An exposed aspartate, lying on a β-strand just ahead of a run of hydrophobic residues, is the most distinctive feature of this site on a DUF721 domain-containing protein from unclassified Candidatus Omnitrophota. A helix borders the strand on one side, and on the other a further stretch of sheet presents valines, a tyrosine and arginines.

The target has the sequence: MPKPIGELLPKVLAHTTEQHRRLLEVQQRWTKAAGKDAAEHTKVVAFRRGVLYVQADDSGSSYALHLEAPQILKRLNAGRPDQRIQDLIVRPG

The starting binder is a nanobody with the sequence: QVQLVESGGGLVQVGGSLRLSCVVSGSISSDYIMGWYRQAPGKRREMVADIYHHGGSDYAGSVKGRFTISRDNAKKTSYLQMNNVKPEDTGVYYCRLVTWDEYWGQGTQVTVSS

Predicted complex (target, then binder):
Amino acid sequence: MPKPIGELLPKVLAHTTEQHRRLLEVQQRWTKAAGKDAAEHTKVVAFRRGVLYVQADDSGSSYALHLEAPQILKRLNAGRPDQRIQDLIVRPG
Amino acid sequence: QVQLVESGGGLVQVGGSLRLSCVVSGSISSDYIMGWYRQAPGKRREMVADIYHHGGSDYAGSVKGRFTISRDNAKKTSYLQMNNVKPEDTGVYYCRLVTWDEYWGQGTQVTVSS
């Protein structure tokens, strides 16, 4: 007999909530880490398996983010050894 | 379109060495992560190694110290150097490329014999 949907939902919701919570935490810190000008032209769209995915408005913003990515990662990871962000991947819009 | 072509698999004796290569063809306009995964018969595909665009590599505990992942960005190629291989390393090895999308190669067989 297949399990009732109710028995599966709490576990699925817990995983979805935790992934969403982690994404929101990074989004909240993004402006400080990337700087106000960069953050205005970029958007954190996903955080999966330790990798941050960022959409940039145009090629210029994408290129700037590429150059600053190591420093941005350092700022995002400062004081958070248990929440290390491994990499940042940028796509121009 | 992006395609991944693995090479270098084959038969290797316990304690020996083997080097796998994965060449990316096609255009990639963003940063990407390259990795190697493996699957033994009857088991789930498992991570072996990842190499990140902005530095660093990660390894499965079972291969740390024996395998080394590297990349040559000019050739769009990743390498997995497998040293001191064990029977447990037998399986199909898949190249993985992660951008905004995820791409897999067709796999290359590695068989460790005693």

Numbering runs sequentially along each chain and follows no antibody scheme. Nothing here is measured in a laboratory: the structures are predicted, and each effect is judged from the modelled interface.

In the starting complex, which serves as the first lead, the binder's CDR2 gathers around target Asp87. From CDR1, Asp31 and Ile33 rest against target Ile89, while Trp100 of CDR3 covers a patch around target Tyr53.

Substituting Ile33 to Trp and Tyr52 to Leu gives a large predicted loss. Ile33 originally lies against target Val51, Asp87 and Ile89, and Tyr52 against target Gln86 and Asp87, but the variant cannot be placed reliably. A bulky indole may crowd the strand, or leucine may cover it less well than a flat ring.

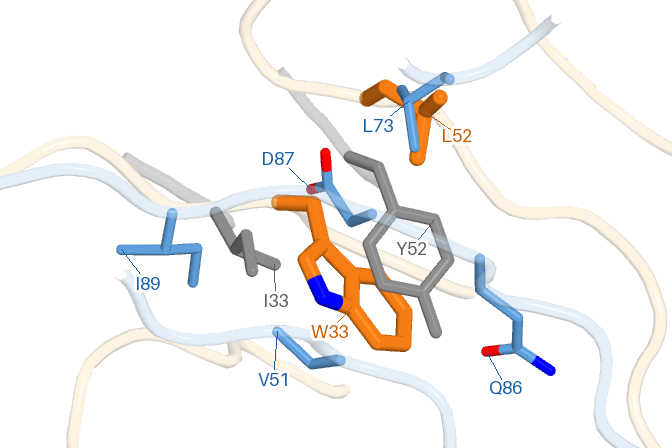
Ile33 to Trp and Tyr52 to Leu near target Val51, Gln86, Asp87 and Ile89, with old side chains gray, new ones orange and target residues blue. Only one of the repeated predictions is pictured each time, with dashes for its possible hydrogen bonds; the text goes by what most predictions agree on, which may be fewer bonds.

A design combining Tyr52 to Arg, Arg96 to Ser and Val98 to Phe is predicted to impair binding. It removes a positive charge close to target Arg49 and offers one to target Asp87, yet no dependable binding mode emerges. Any electrostatic benefit may be outweighed by losing the tyrosine's packing or adding bulk at binder position 98.

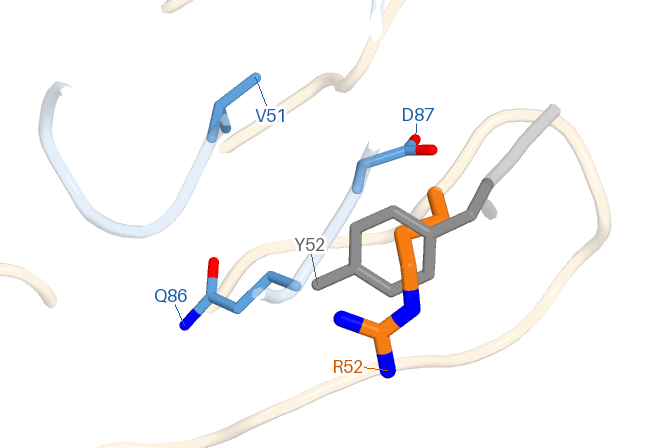
Tyr52 to Arg beside target Val51, Gln86 and Asp87.

With Thr99 to Ser and Trp100 to Phe, computed binding goes up, and this design becomes the current lead. Phe100 keeps the tryptophan's contacts with target Val45, Tyr53 and Arg91, exchanging target Val54 and Gln55 for Ile89, while Ser99 stays marginal. Elsewhere, binder Ser30 meets target Arg91, and Asp31 gains hydrogen bonds to the backbone of target Val90. The smaller ring may let the loops settle closer, although the two substitutions cannot be separated.

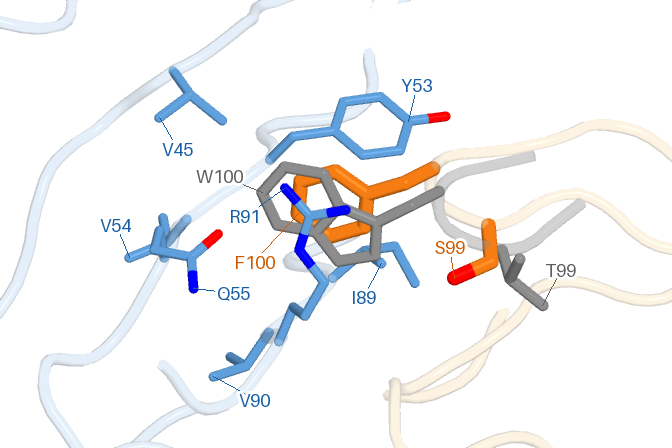
Trp100 to Phe and Thr99 to Ser among target Val45, Tyr53, Ile89 and Arg91.

Predicted affinity decreases sharply on changing Ile33 to Thr and Tyr52 to Phe. Their packing around target Asp87 gives way to an uncertain placement. Threonine would put a polar group against target Val51 and Ile89, and phenylalanine lacks the tyrosine hydroxyl, so either could be responsible.

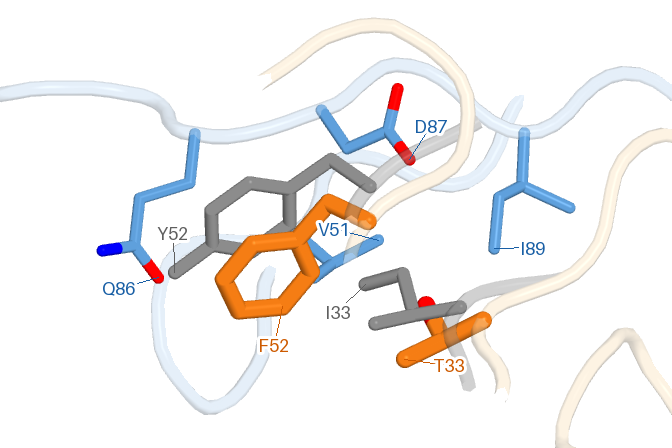
Tyr52 to Phe and Ile33 to Thr with target Val51, Gln86, Asp87 and Ile89.

Val98 to Tyr leaves computed binding essentially unchanged and is not retained. Valine only grazes target Tyr53, and tyrosine merely brushes target Arg49 and Tyr53, suggesting a position with spare room but little to grip.

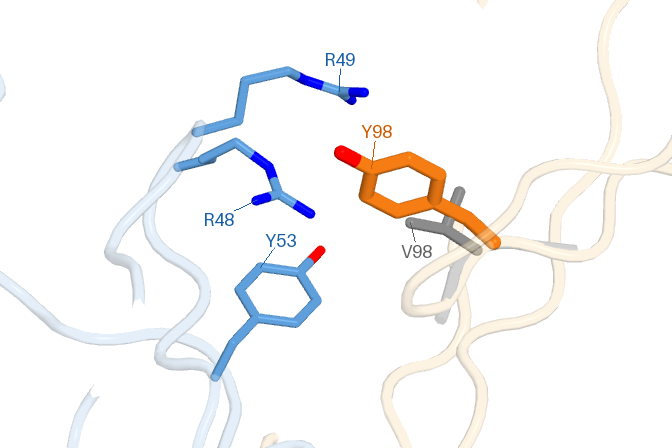
Val98 to Tyr near target Arg48, Arg49 and Tyr53.

Together, Asp31 to Glu, His53 to Phe and Gly55 to Ser are predicted to stabilize the complex, and all three enter the current lead. Glu31 preserves the hydrogen bonds to target His66 and Val90, and Phe53 keeps its main-chain bond to target Asp87. Ser55 bonds to the backbone of target Gln86, whereas glycine bonded to target Asp87, and binder His54 loses contact with target Leu88. These modest rearrangements do not clearly account for the gain.

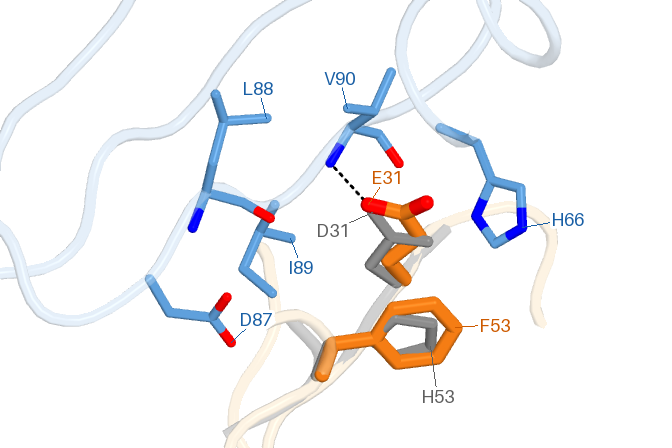
Asp31 to Glu and His53 to Phe beside target His66, Asp87, Ile89 and Val90.

The single substitution Tyr32 to Ile is predicted to impair binding severely. Tyrosine hardly reaches target Ile89, and isoleucine makes no lasting contact. However, three neighbouring CDR1 contacts disappear: Ser29 with target Pro92, Ser30 with target Arg91, and the bond between the backbones of Glu31 and target Val90. Binder His54 gains hydrogen bonds to target Asp87 and Leu88 without compensating. The tyrosine plausibly supports the shape of its own loop.

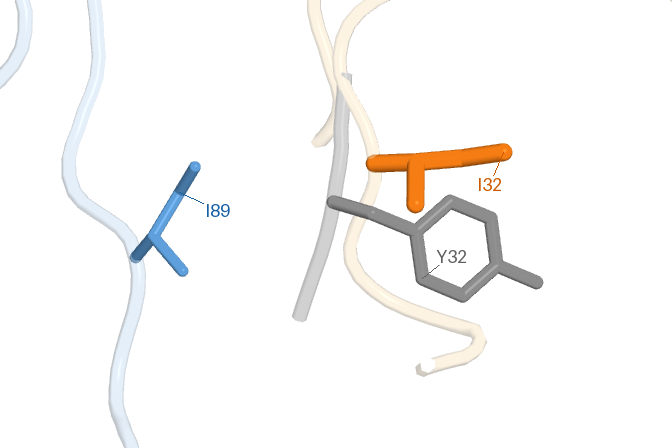
Tyr32 to Ile with target Ile89.

Changing His54 to Val sends computed binding steeply down. Histidine sits against target His66 and Ala69, whereas valine touches target Ala69, Pro70 and Leu73. The main-chain bond to target Asp87 survives, but Ser29 leaves target Pro92. Hydrophobic contact with the helix appears a poor replacement for a flat, polar ring near the aspartate.

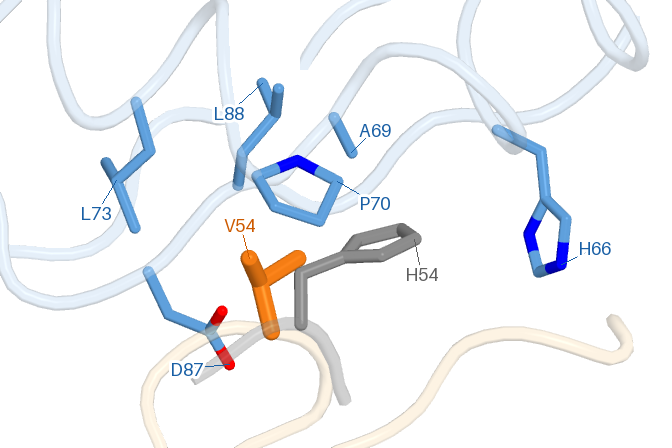
His54 to Val among target His66, Ala69, Pro70, Leu73 and Asp87.

Pairing Tyr52 to Asp with Val98 to Ile brings a large predicted loss. No reliable arrangement is found for the complex. Since Val98 makes only glancing contacts, the likelier cause is a carboxylate replacing the ring that lay against target Gln86 and Asp87, where like charges would repel.

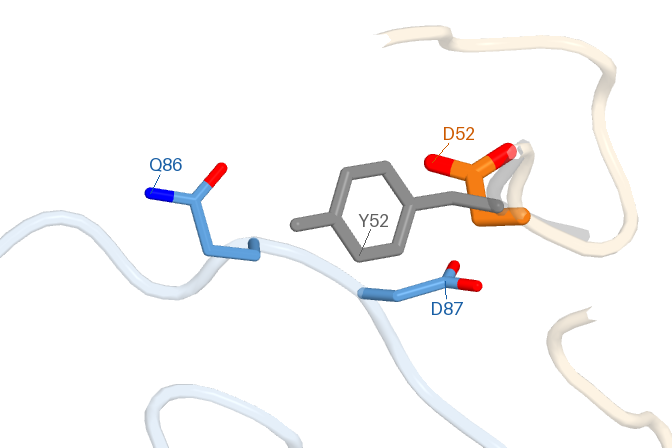
Tyr52 to Asp near target Gln86 and Asp87, with the variant laid onto the earlier design's pose.

Ser30 to Ile and Phe100 to Ile are predicted to destabilize the complex greatly. Ile30 loses the serine's contact with target Arg91, and the neighbouring Ser29 contact and Glu31 backbone pairing also go. Ile100 gains main-chain bonds to target Arg48 and Arg49 but gives up target Val45 and Ile89, perhaps because a branched side chain cannot span the patch as a ring does.

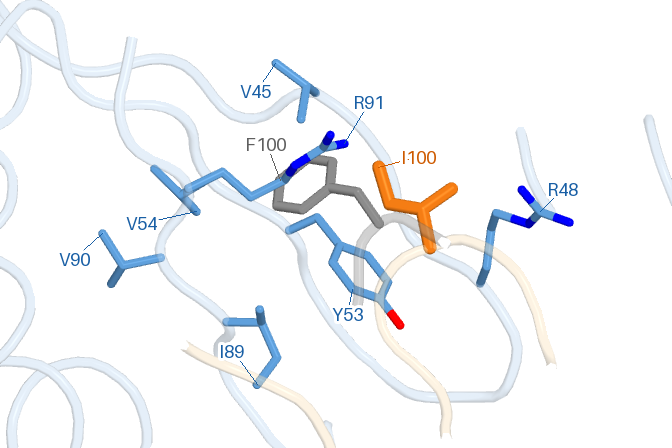
Phe100 to Ile among target Val45, Arg48, Tyr53, Ile89 and Arg91.

When Glu31 to Asp, Phe53 to His and Ser99 to Thr restore three starting residues, predicted affinity decreases markedly. Asp31 still bonds to target His66 but loses its packing and backbone pairing with target Val90. Thr99 lacks the main-chain bond that Ser99 makes to target Tyr53 in the current lead, and Ser29 and Ser30 disengage. New contacts, including binder His53 against target His66, apparently cannot make up the difference.

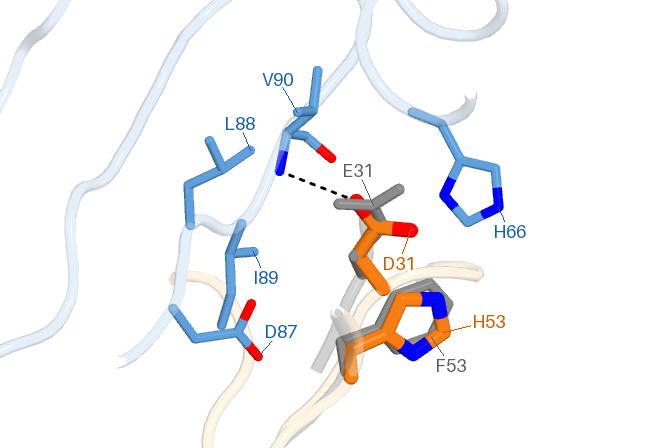
Glu31 to Asp and Phe53 to His with target His66, Asp87, Ile89 and Val90.

For Arg96 to Glu with Ser99 to Glu, the result is a heavy predicted loss. Reversing the charge near target Arg49 looks attractive, but the binder no longer adopts a well-defined position. Glu99 might disrupt the serine's main-chain bond to target Tyr53, or Arg96 might be needed to organize an already acidic CDR3.

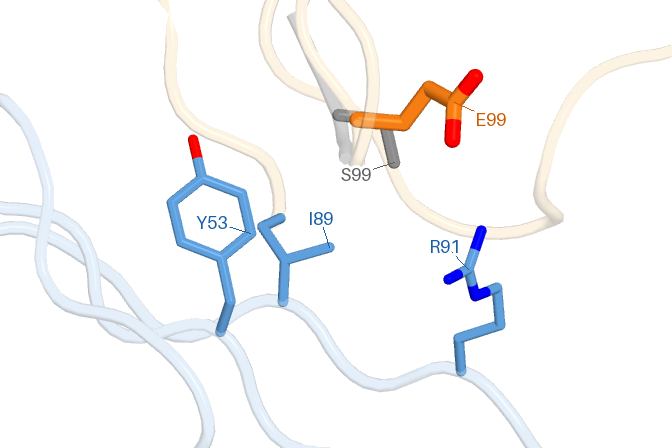
Ser99 to Glu near target Tyr53, Ile89 and Arg91.

A design carrying Ser30 to Gly, Arg96 to Pro and Phe100 to Val is predicted to impair binding strongly. Its placement is too uncertain for contacts to be assigned. Valine is probably too short to reach from target Val45 to Ile89, while glycine could loosen CDR1 beside target Arg91 and proline could distort the base of CDR3.

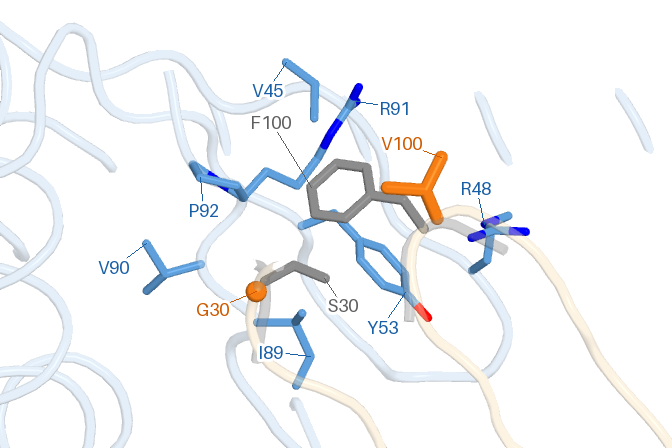
Phe100 to Val and Ser30 to Gly with target Val45, Tyr53, Ile89, Arg91 and Pro92.

With Phe53 to His alone, computed binding goes down. Both residues bond to target Asp87 through the main chain, but the variant sheds the same three CDR1 contacts as Tyr32 to Ile, while His54 gains a bond to the backbone of target Leu88. This isolates a contribution from Phe53, possibly because a larger, nonpolar ring seats the adjacent loops better.

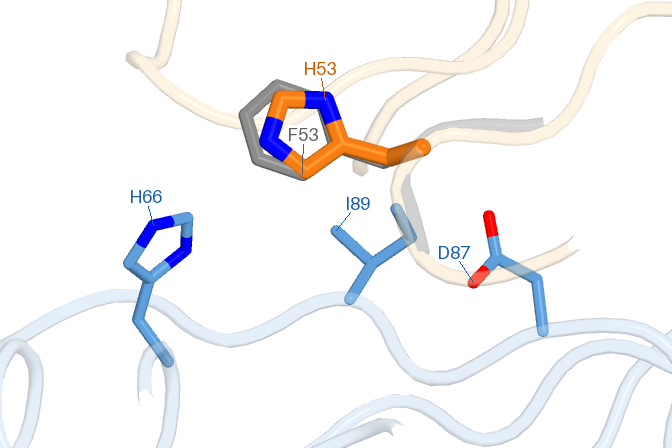
Phe53 to His beside target His66, Asp87 and Ile89.

Introducing Ser29 to Thr and Tyr52 to Lys yields a predicted loss. Thr29 lets go of target Pro92, and Lys52 touches target Asp87 but no longer Gln86. Other CDR1 contacts lapse, and Phe100 leaves target Val45. As with arginine, a complementary charge seems not to replace the tyrosine's broad surface, though Thr29 may share responsibility.

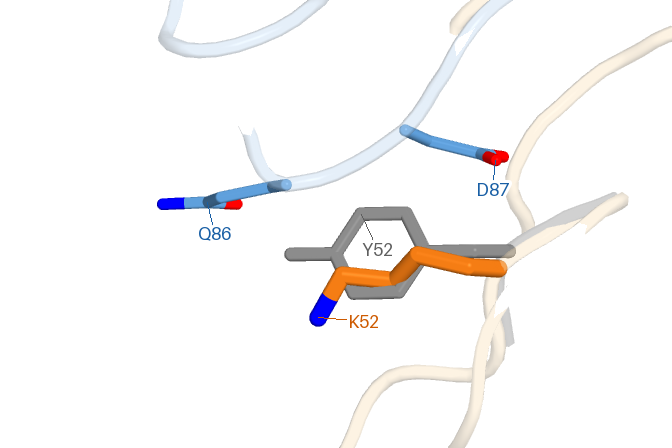
Tyr52 to Lys with target Gln86 and Asp87.

The combination of Phe53 to Ser and Ser99 to Asp is predicted to destabilize the complex. Ser53 retains the main-chain bond to target Asp87, but Asp99 loses the one to target Tyr53. The three CDR1 contacts vanish again, although Glu31 now leans on target His66. The result is consistent with a preference for phenylalanine at binder position 53.

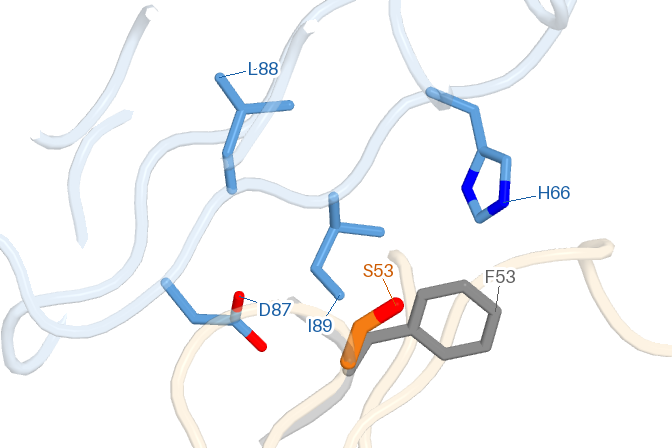
Phe53 to Ser near target His66, Asp87, Leu88 and Ile89.

After Ser29 to Val and Tyr32 to Glu, predicted affinity decreases substantially. Val29 touches target Arg91 instead of Pro92, Glu32 only skims target Ile89 as tyrosine did, and Ser99 loses its bond to target Tyr53. Removing the ring at binder position 32 is the likelier cause, given the outcome with isoleucine there.

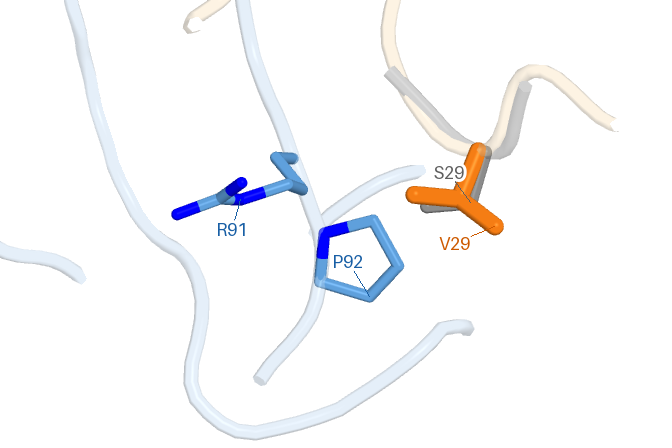
Ser29 to Val beside target Arg91 and Pro92.

Ser29 to Pro is predicted to improve binding and joins the current lead. Proline gives up the serine's contact with target Pro92 and forms no steady replacement, while Ser30 leaves target Arg91 and Glu31 loses its backbone pairing with target Val90. The contacts therefore do not explain the gain, which may reflect a stiffer CDR1. It also shows that losing these three contacts need not, by itself, explain the earlier losses.

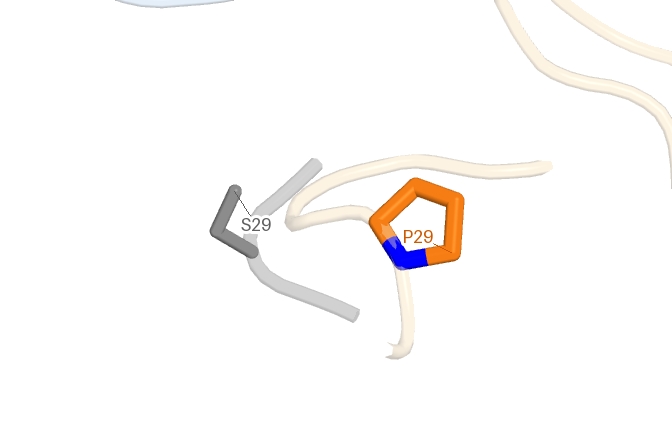
Ser29 to Pro, with the old binder laid onto the new pose and no target residue close enough to be drawn.

This design is the best overall, with a large predicted gain over the start and an interface modelled with moderate confidence. It carries Ser29 to Pro, Asp31 to Glu, His53 to Phe, Gly55 to Ser, Thr99 to Ser and Trp100 to Phe.

Its sequence is: QVQLVESGGGLVQVGGSLRLSCVVSGSIPSEYIMGWYRQAPGKRREMVADIYFHSGSDYAGSVKGRFTISRDNAKKTSYLQMNNVKPEDTGVYYCRLVSFDEYWGQGTQVTVSS

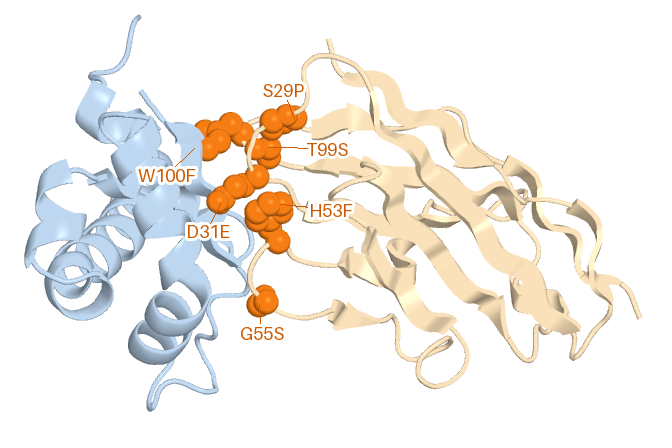
The final complex, with the target pale blue, the binder pale orange and side chains that differ from the start as orange spheres.

The predictions favor a binder that covers the target strand from Gln86 to Arg91 with hydrophobic packing and backbone hydrogen bonds. In CDR2, they favor Tyr52 against target Gln86 and Asp87, a nonpolar ring at position 53 beside target His66, histidine at 54 against the helix, and a small polar residue at 55. In CDR1, they favor Glu31 linking target His66 and Val90, aliphatic Ile33 over target Val51 and Ile89, and Pro29 and Tyr32, probably for loop shape. In CDR3, they favor a small Ser99 next to Phe100, whose ring spans target Val45, Tyr53, Ile89 and Arg91.

Of these preferences, only those at binder positions 29, 32, 53 and 54 rest on single substitutions. With that caution, the predictions argue against trading the rings at positions 32, 52, 54 and 100 for aliphatic side chains, and against adding charges merely to complement target Asp87 or Arg49.